Scientist: The target is a bacterial morphogenetic protein: MKERPILFKGPLVRAILAGQKTVTRRVVKPQFQTAPVDVVDGVPSWDSPTNYAGEVQMNTQHGEPCPYGKPGDRLWVRETWARVGNCDPGYLTFAATYPGCLTPELENIPAANEIRWKPSIHMFRRDSRILLEITDVRVERLQDISRAGIRAEGLQCPPELASDDVSPNYRDWYPAAWRELWESTGGDWEANPWVWVVEFKRVTPP

The starting binder is this nanobody: QVQLQESGGGLVQAGGSLRLSCAASGNPFARLAAGWYRQAPGKEREFVAAILRSGMAGYADSVKGRFTISRDNAKNTVYLQMNSLKPEDTAVYYCASLLFGYWGQGTQVTVSS

Structure prediction before any mutation:
Amino acid sequence: MKERPILFKGPLVRAILAGQKTVTRRVVKPQFQTAPVDVVDGVPSWDSPTNYAGEVQMNTQHGEPCPYGKPGDRLWVRETWARVGNCDPGYLTFAATYPGCLTPELENIPAANEIRWKPSIHMFRRDSRILLEITDVRVERLQDISRAGIRAEGLQCPPELASDDVSPNYRDWYPAAWRELWESTGGDWEANPWVWVVEFKRVTPP
Amino acid sequence: QVQLQESGGGLVQAGGSLRLSCAASGNPFARLAAGWYRQAPGKEREFVAAILRSGMAGYADSVKGRFTISRDNAKNTVYLQMNSLKPEDTAVYYCASLLFGYWGQGTQVTVSS
């Protein structure tokens, strides 16, 4: 069992804390040339023909493991953070849930816009509050995401627009909302890349 | 922190019009999709309209053709133009950031016969 860092922006952190986000999609780098025939313990594989003395033989070839890990491995979440208060080093707090994540006994807490927030990439493991356990690792084309997959990414949508039984006039709305989220993070939807699909559950930190 | 602030509610005669506004502040993800729900006394909250950042909109059948949702991305504001109002449209109208579950406090719309 290994622990690795993973970064989430504030709204996605809130979705994880609310139990709404149980999967994340990350672009495979470098991209696969063809679909893997299998993914086992985060390792993609292919069958490929080889030629031995004029005969074709099928061999299994393995790719690089998923950089986030395999089922049973853990991910510790890095998020925007700070320390506040008139003490050294101050009280640990998190932008995604400020001020609600501070203890209620604290007085004279600053407004969120007065805090010098630190980037998620600088957070140490000991300051992380969210630990995830990987439950599954798959490979999919980005555009093959289902409505259930979009909900599991943590995107809440009106029930009338989220159902697979949506009228023809509105059935593309929820997939379009996912596309806009993907592109807002710098992604290229038209590329329809292979993505790691990493499913997880929240676990209690020791 | 995300805040949604509704305005534009009030009393109007049947056949009249109102324009509701929802100003959003905070995290950019709260601005990706927005919409309107309404709740009449003694009834469940129902969907009215939704709009994506791109302008793609969806409507409940009961308001289609009478209501128009729109947005001004420069102001981070979403609008609901309500025309040909009926007494059945009387409700508290709620703005929501639809992809992340943030809700406004609501604005009362009352349509008199």

How does it sit on the target?

Colleague: Its binding loops, the CDRs, gather around a target helix carrying W173, A177, E180 and L181. Binder residues A33, A50, L52, M56 and L98 surround target W173, while binder F29 and F100 reach target P11. The binder's framework adds Y37 and F47 against target P158. All structures and effects described here are computed predictions and may not reflect real binding.

Scientist: In the first trial, does L to I at position 52, in CDR2, reduce the binder's hold?

Colleague: Yes, the predicted hold is reduced. Leucine lies against target W173, A176, A177 and E180, whereas the variant has no reliable placement. Isoleucine branches closer to the backbone, which may fit this arrangement less well.

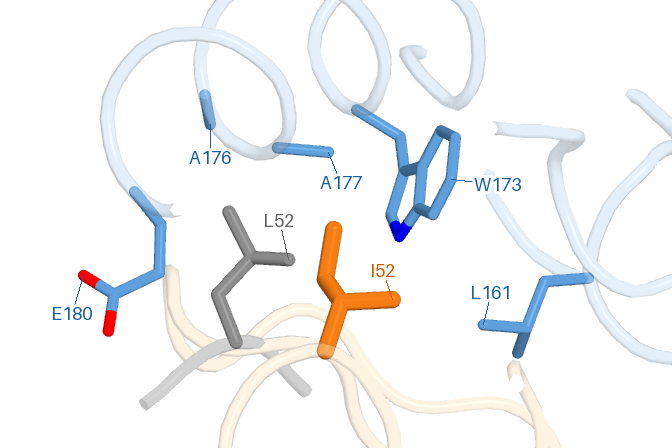
L to I at position 52, old side chain gray and new orange, with target W173, A176, A177 and E180 in blue. Only one of the repeated predictions is pictured each time, with dashes for its possible hydrogen bonds; the text counts only contacts that most of the models share.

Scientist: Does S to G at position 54, also in CDR2, cost affinity?

Colleague: Yes, predicted affinity is lost. Serine hydrogen-bonds to target E180 through both backbone and side chain. The variant's pose is uncertain, but losing the hydroxyl probably costs a bond to that carboxylate.

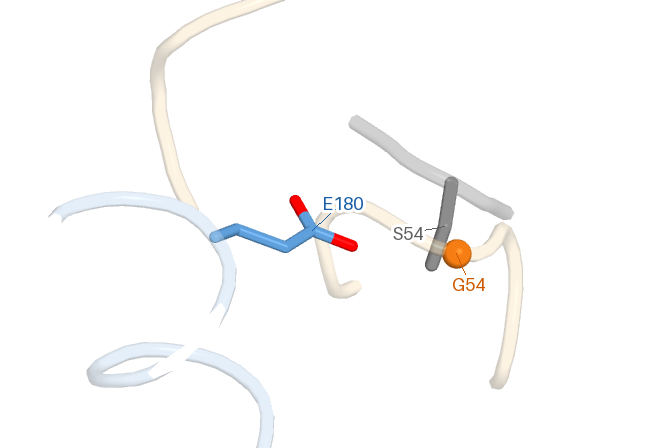
S to G at position 54, overlaid on the earlier pose beside target E180.

Scientist: Does L to F at position 32, in CDR1, tighten or loosen the complex?

Colleague: It loosens the modelled complex greatly. Leucine rests on target L181, and phenylalanine yields no dependable pose. A rigid ring may be too bulky against this helix.

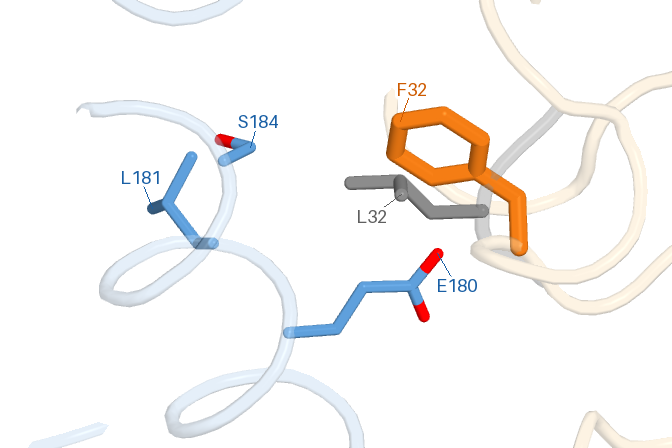
L to F at position 32, with target E180, L181 and S184.

Scientist: Does G to Y at position 58, in CDR2, weaken the hold?

Colleague: Yes, the expected hold is far weaker. Glycine only grazes target Y170 and W173. The variant cannot be placed with confidence, and the gap is perhaps too small for tyrosine.

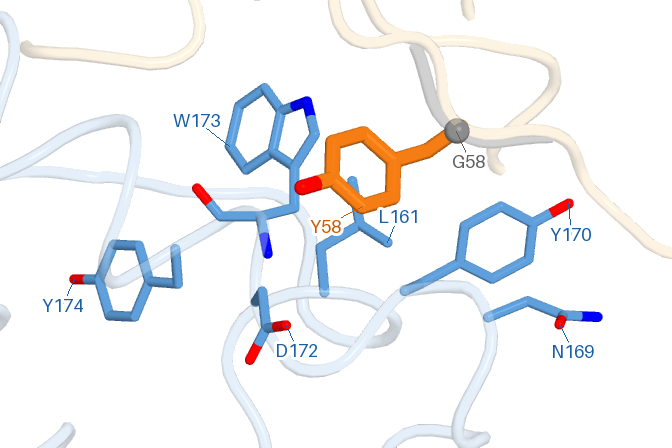
G to Y at position 58, overlaid on the earlier pose near target L161, Y170 and W173.

Scientist: Does the variant with L to N at position 99, in CDR3, lose affinity?

Colleague: Yes, predicted affinity falls sharply. Leucine contacts target L155 and A177, and its backbone hydrogen-bonds to that of target Q156. No clear pose emerges with asparagine, which is probably too polar for that hydrophobic patch.

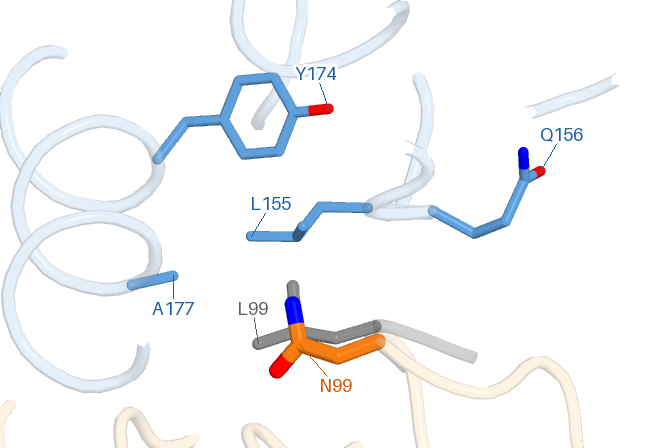
L to N at position 99, overlaid on the earlier pose near target L155, Q156 and A177.

Scientist: Does G to L at position 58 make the complex tighter or looser?

Colleague: The modelled complex is much looser. Glycine's light touch on target Y170 and W173 gives way to an uncertain pose. As with tyrosine, crowding seems likely.

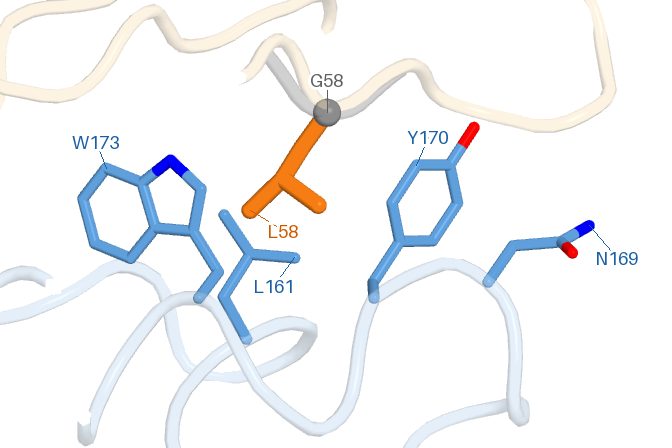
G to L at position 58, overlaid on the earlier pose near target L161, Y170 and W173.

Scientist: Does L to F at position 98, in CDR3, reduce the hold?

Colleague: Yes, the predicted hold drops steeply. Leucine fits against target P158 and W173, while the variant finds no convincing position. The space beside those two rings may not accommodate a third.

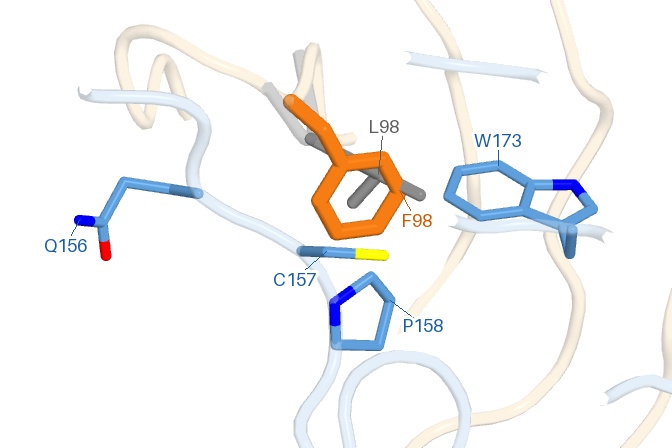
L to F at position 98, overlaid on the earlier pose near target P158 and W173.

Scientist: Is affinity lost with L to Q at position 99?

Colleague: Yes, a large loss is predicted. The pose is unreliable, leaving no evidence that glutamine replaces leucine's packing on target L155 and A177. It is longer than asparagine, so their shared polarity looks the likelier problem.

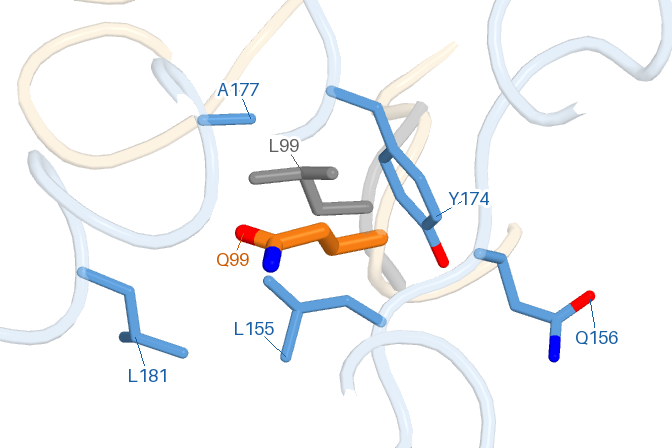
L to Q at position 99, overlaid on the earlier pose near target L155, Q156 and A177.

Scientist: Does A to G at position 33, in CDR1, tighten or loosen the complex?

Colleague: It loosens the modelled complex markedly. Alanine sits against target W173, and the variant has no trustworthy pose. Glycine removes the methyl group and frees the backbone, and either could matter. The starting design remains the running best.

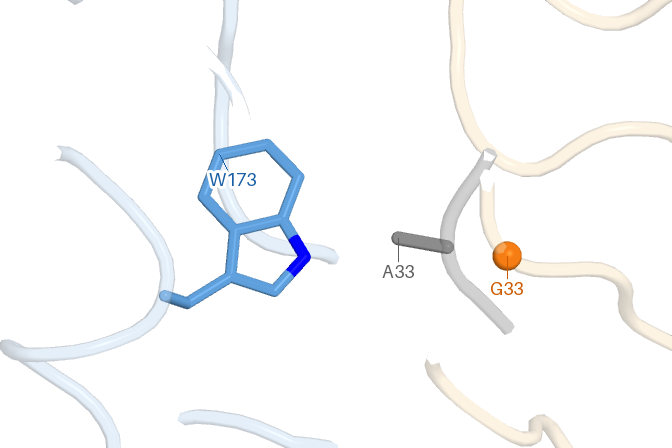
A to G at position 33, beside target W173.

Scientist: Do A to V at position 30, in CDR1, and G to A at position 58 together reduce the hold?

Colleague: No, the predicted hold becomes far firmer. Position 30 goes from no steady contact to brushing target P11, and A58 now nestles against target Y170 and W173. A methyl group plausibly fills a gap too small for leucine or tyrosine, though neither mutation can be credited alone. Both are carried into the running best.

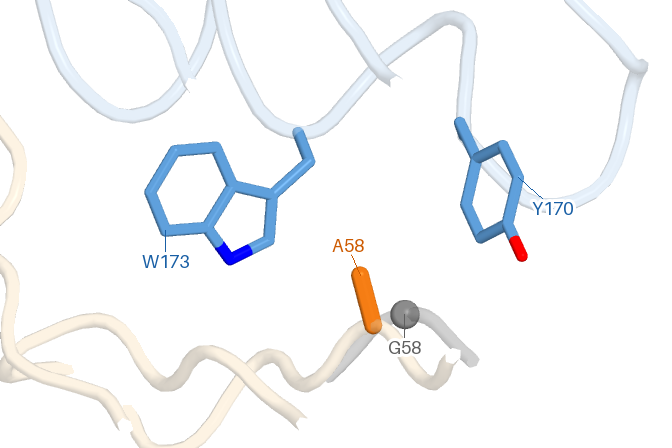
G to A at position 58, with target Y170 and W173.

Scientist: On that background, does F to L at position 100, in CDR3, cost affinity?

Colleague: Yes, much of the predicted affinity is lost. The ring spans target P11, L155 and L181, and the variant's placement is unresolved. Leucine may be too small to bridge them.

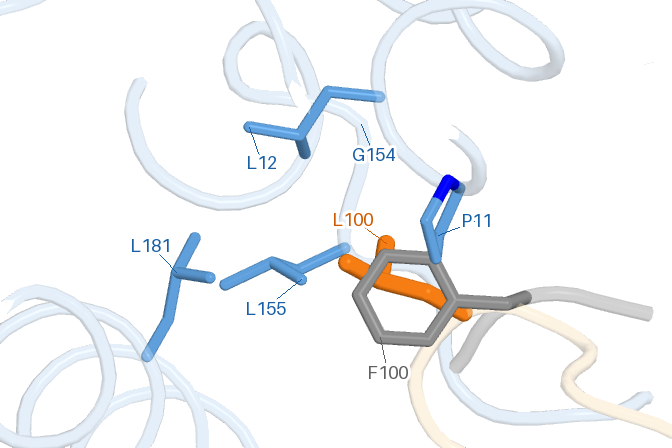
F to L at position 100, with target P11, L155 and L181.

Scientist: Does F to H at position 29, in CDR1, tighten or loosen the complex?

Colleague: It greatly loosens the modelled complex. Phenylalanine touches target K9, P11, L12, L181 and T185, while histidine keeps no steady contact, probably being too polar for this patch. The binder shifts, losing L32's contact with target S184, A33's with target W173 and S54's hydrogen bond to target E180.

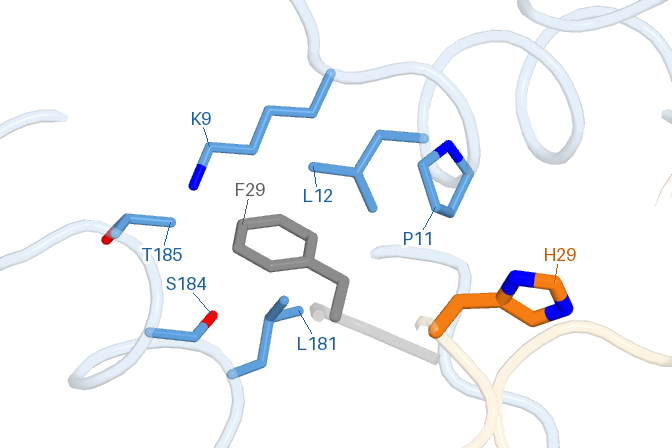
F to H at position 29, with target K9, P11, L12, L181 and T185.

Scientist: Does F to I at position 29 weaken the hold?

Colleague: Yes, the expected hold is much weaker. No reliable pose shows isoleucine taking over the ring's contacts. Hydrophobicity alone seems insufficient, and branching next to the backbone may fit poorly here.

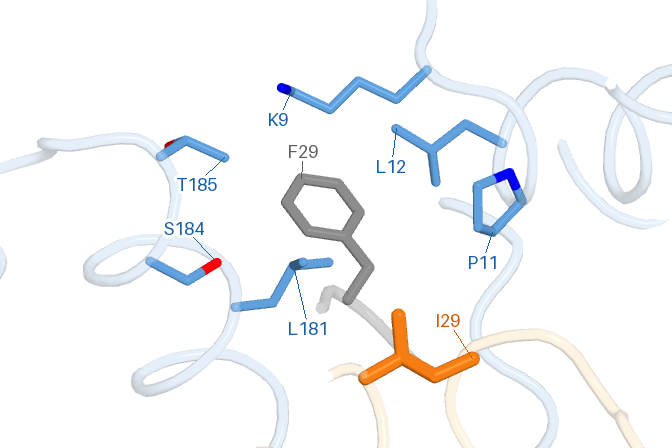
F to I at position 29, overlaid on the earlier pose near target P11, L12 and L181.

Scientist: Does the variant with A to L at position 34, in CDR1, lose affinity?

Colleague: No, it gains predicted affinity. Neither residue steadily touches the target, but the pose changes. Binder P28 reaches target S184, and binder L32 trades target L181 and S184 for A177 and a backbone hydrogen bond to W173. Binder A33 leaves target W173. The effect may be indirect, as the contacts do not clearly explain it. L34 joins the running best.

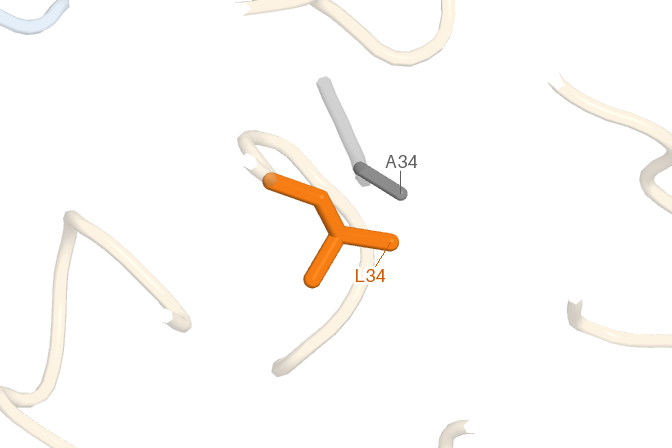
A to L at position 34, with no target residue close enough to draw.

Scientist: Do F to L at position 29 and L to I at position 52 together tighten or loosen the complex?

Colleague: Neither; the modelled complex is about as tight. Position 29 keeps target L12 and L181, exchanging P11 for E180 and S184. Position 52 keeps target L161 and W173 but loses C157. Among other changes, binder A33 regains target W173 while binder L32 loses its bond there. Gains and losses may cancel, and neither mutation is kept.

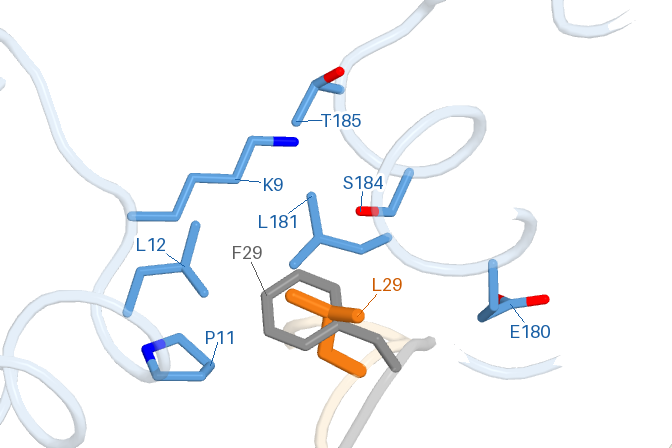
F to L at position 29, with target P11, L12, E180, L181 and S184.

Scientist: Do R to Y at position 53, in CDR2, and L to N at position 99 reduce the hold?

Colleague: Yes, the predicted hold is greatly reduced. Arginine's salt bridge with target E180 gives way to a backbone hydrogen bond. Leucine lies on target P158 and W173 in the running best, whereas asparagine merely skims Q156. The binder moves and loses CDR1 contacts too. Asparagine was harmful alone earlier, so tyrosine's share is unclear.

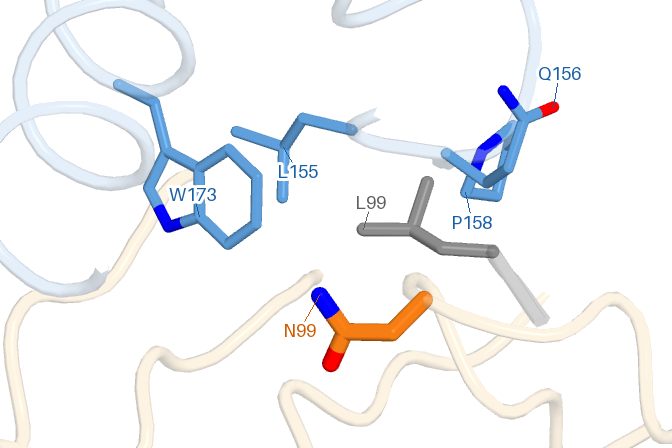
L to N at position 99, with target L155, Q156, P158 and W173.

Scientist: Does L to I at position 32 cost affinity?

Colleague: No, predicted affinity rises. Leucine contacts target W173, A177 and E180, with a backbone bond to W173, while isoleucine settles on E180 and L181. The pose shifts, bringing binder F29, A33 and Y37 onto target T185, W173 and P158 respectively, though some other CDR1 contacts go. This compact branched shape may suit the helix where phenylalanine's ring did not. I32 enters the running best.

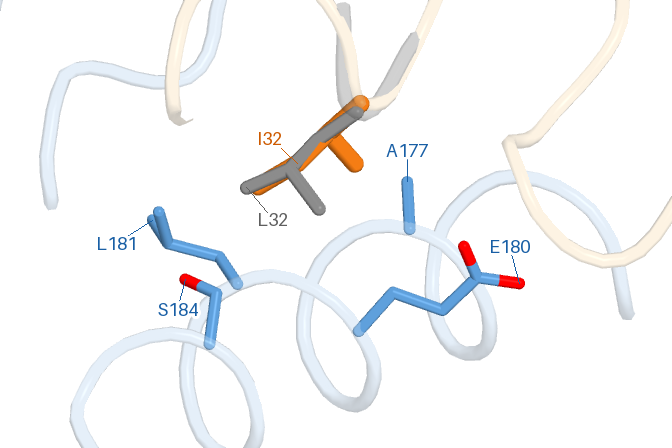
L to I at position 32, the old binder overlaid on the new pose, near target A177, E180 and L181.

Scientist: Does F to L at position 29, on its own, tighten or loosen this complex?

Colleague: Neither; modelled binding is about the same. Leucine keeps target K9, L12 and L181 and swaps T185 for P11. Binder L99 gains target W173, while binder F100 loses target L181. An aromatic ring seems dispensable at position 29, but the running best keeps phenylalanine.

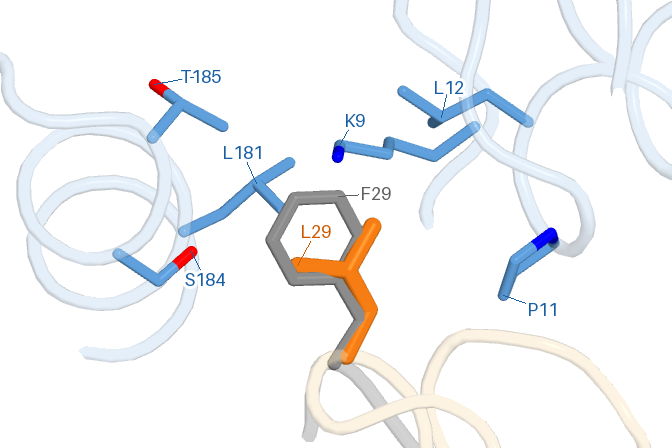
F to L at position 29, with target K9, P11, L12, L181 and T185.

Scientist: Which design is best overall?

Colleague: The one combining A to V at position 30, L to I at position 32, A to L at position 34 and G to A at position 58. It is predicted to bind far better than the start, with a confidently modelled interface.

Its sequence is: QVQLQESGGGLVQAGGSLRLSCAASGNPFVRIALGWYRQAPGKEREFVAAILRSGMAAYADSVKGRFTISRDNAKNTVYLQMNSLKPEDTAVYYCASLLFGYWGQGTQVTVSS

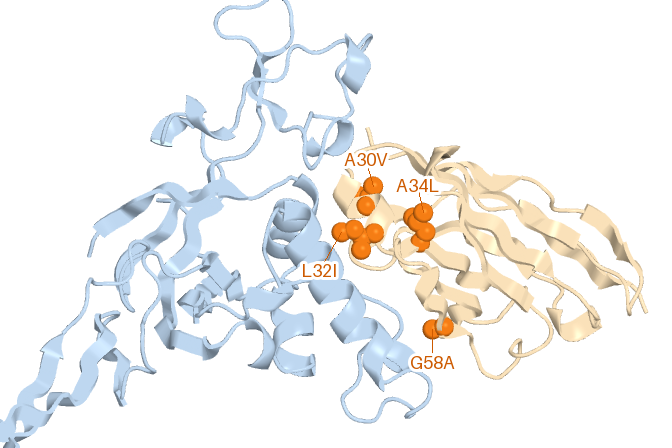
The final complex, target pale blue and binder pale orange, with the changed side chains as orange spheres.

Scientist: What does this target want from a binder?

Colleague: The predictions favor closely fitted hydrophobic side chains. Around target W173, that means alanine at binder positions 33 and 58 and leucine at 52, alongside A50 and M56. Target P158 takes binder Y37, F47 and L98, while target L155 and A177 suit binder L99. The patch around target P11, L12 and L181 favors phenylalanine at binder position 100, phenylalanine or leucine at 29, and isoleucine at 32. Target E180 offers a polar anchor for binder S54 and the backbone of R53, and binder L34 appears to help indirectly.

They argue against large side chains at 58, phenylalanine at 32 or 98, polar amides at 99, histidine or isoleucine at 29, leucine at 100, and glycine at 33 or 54.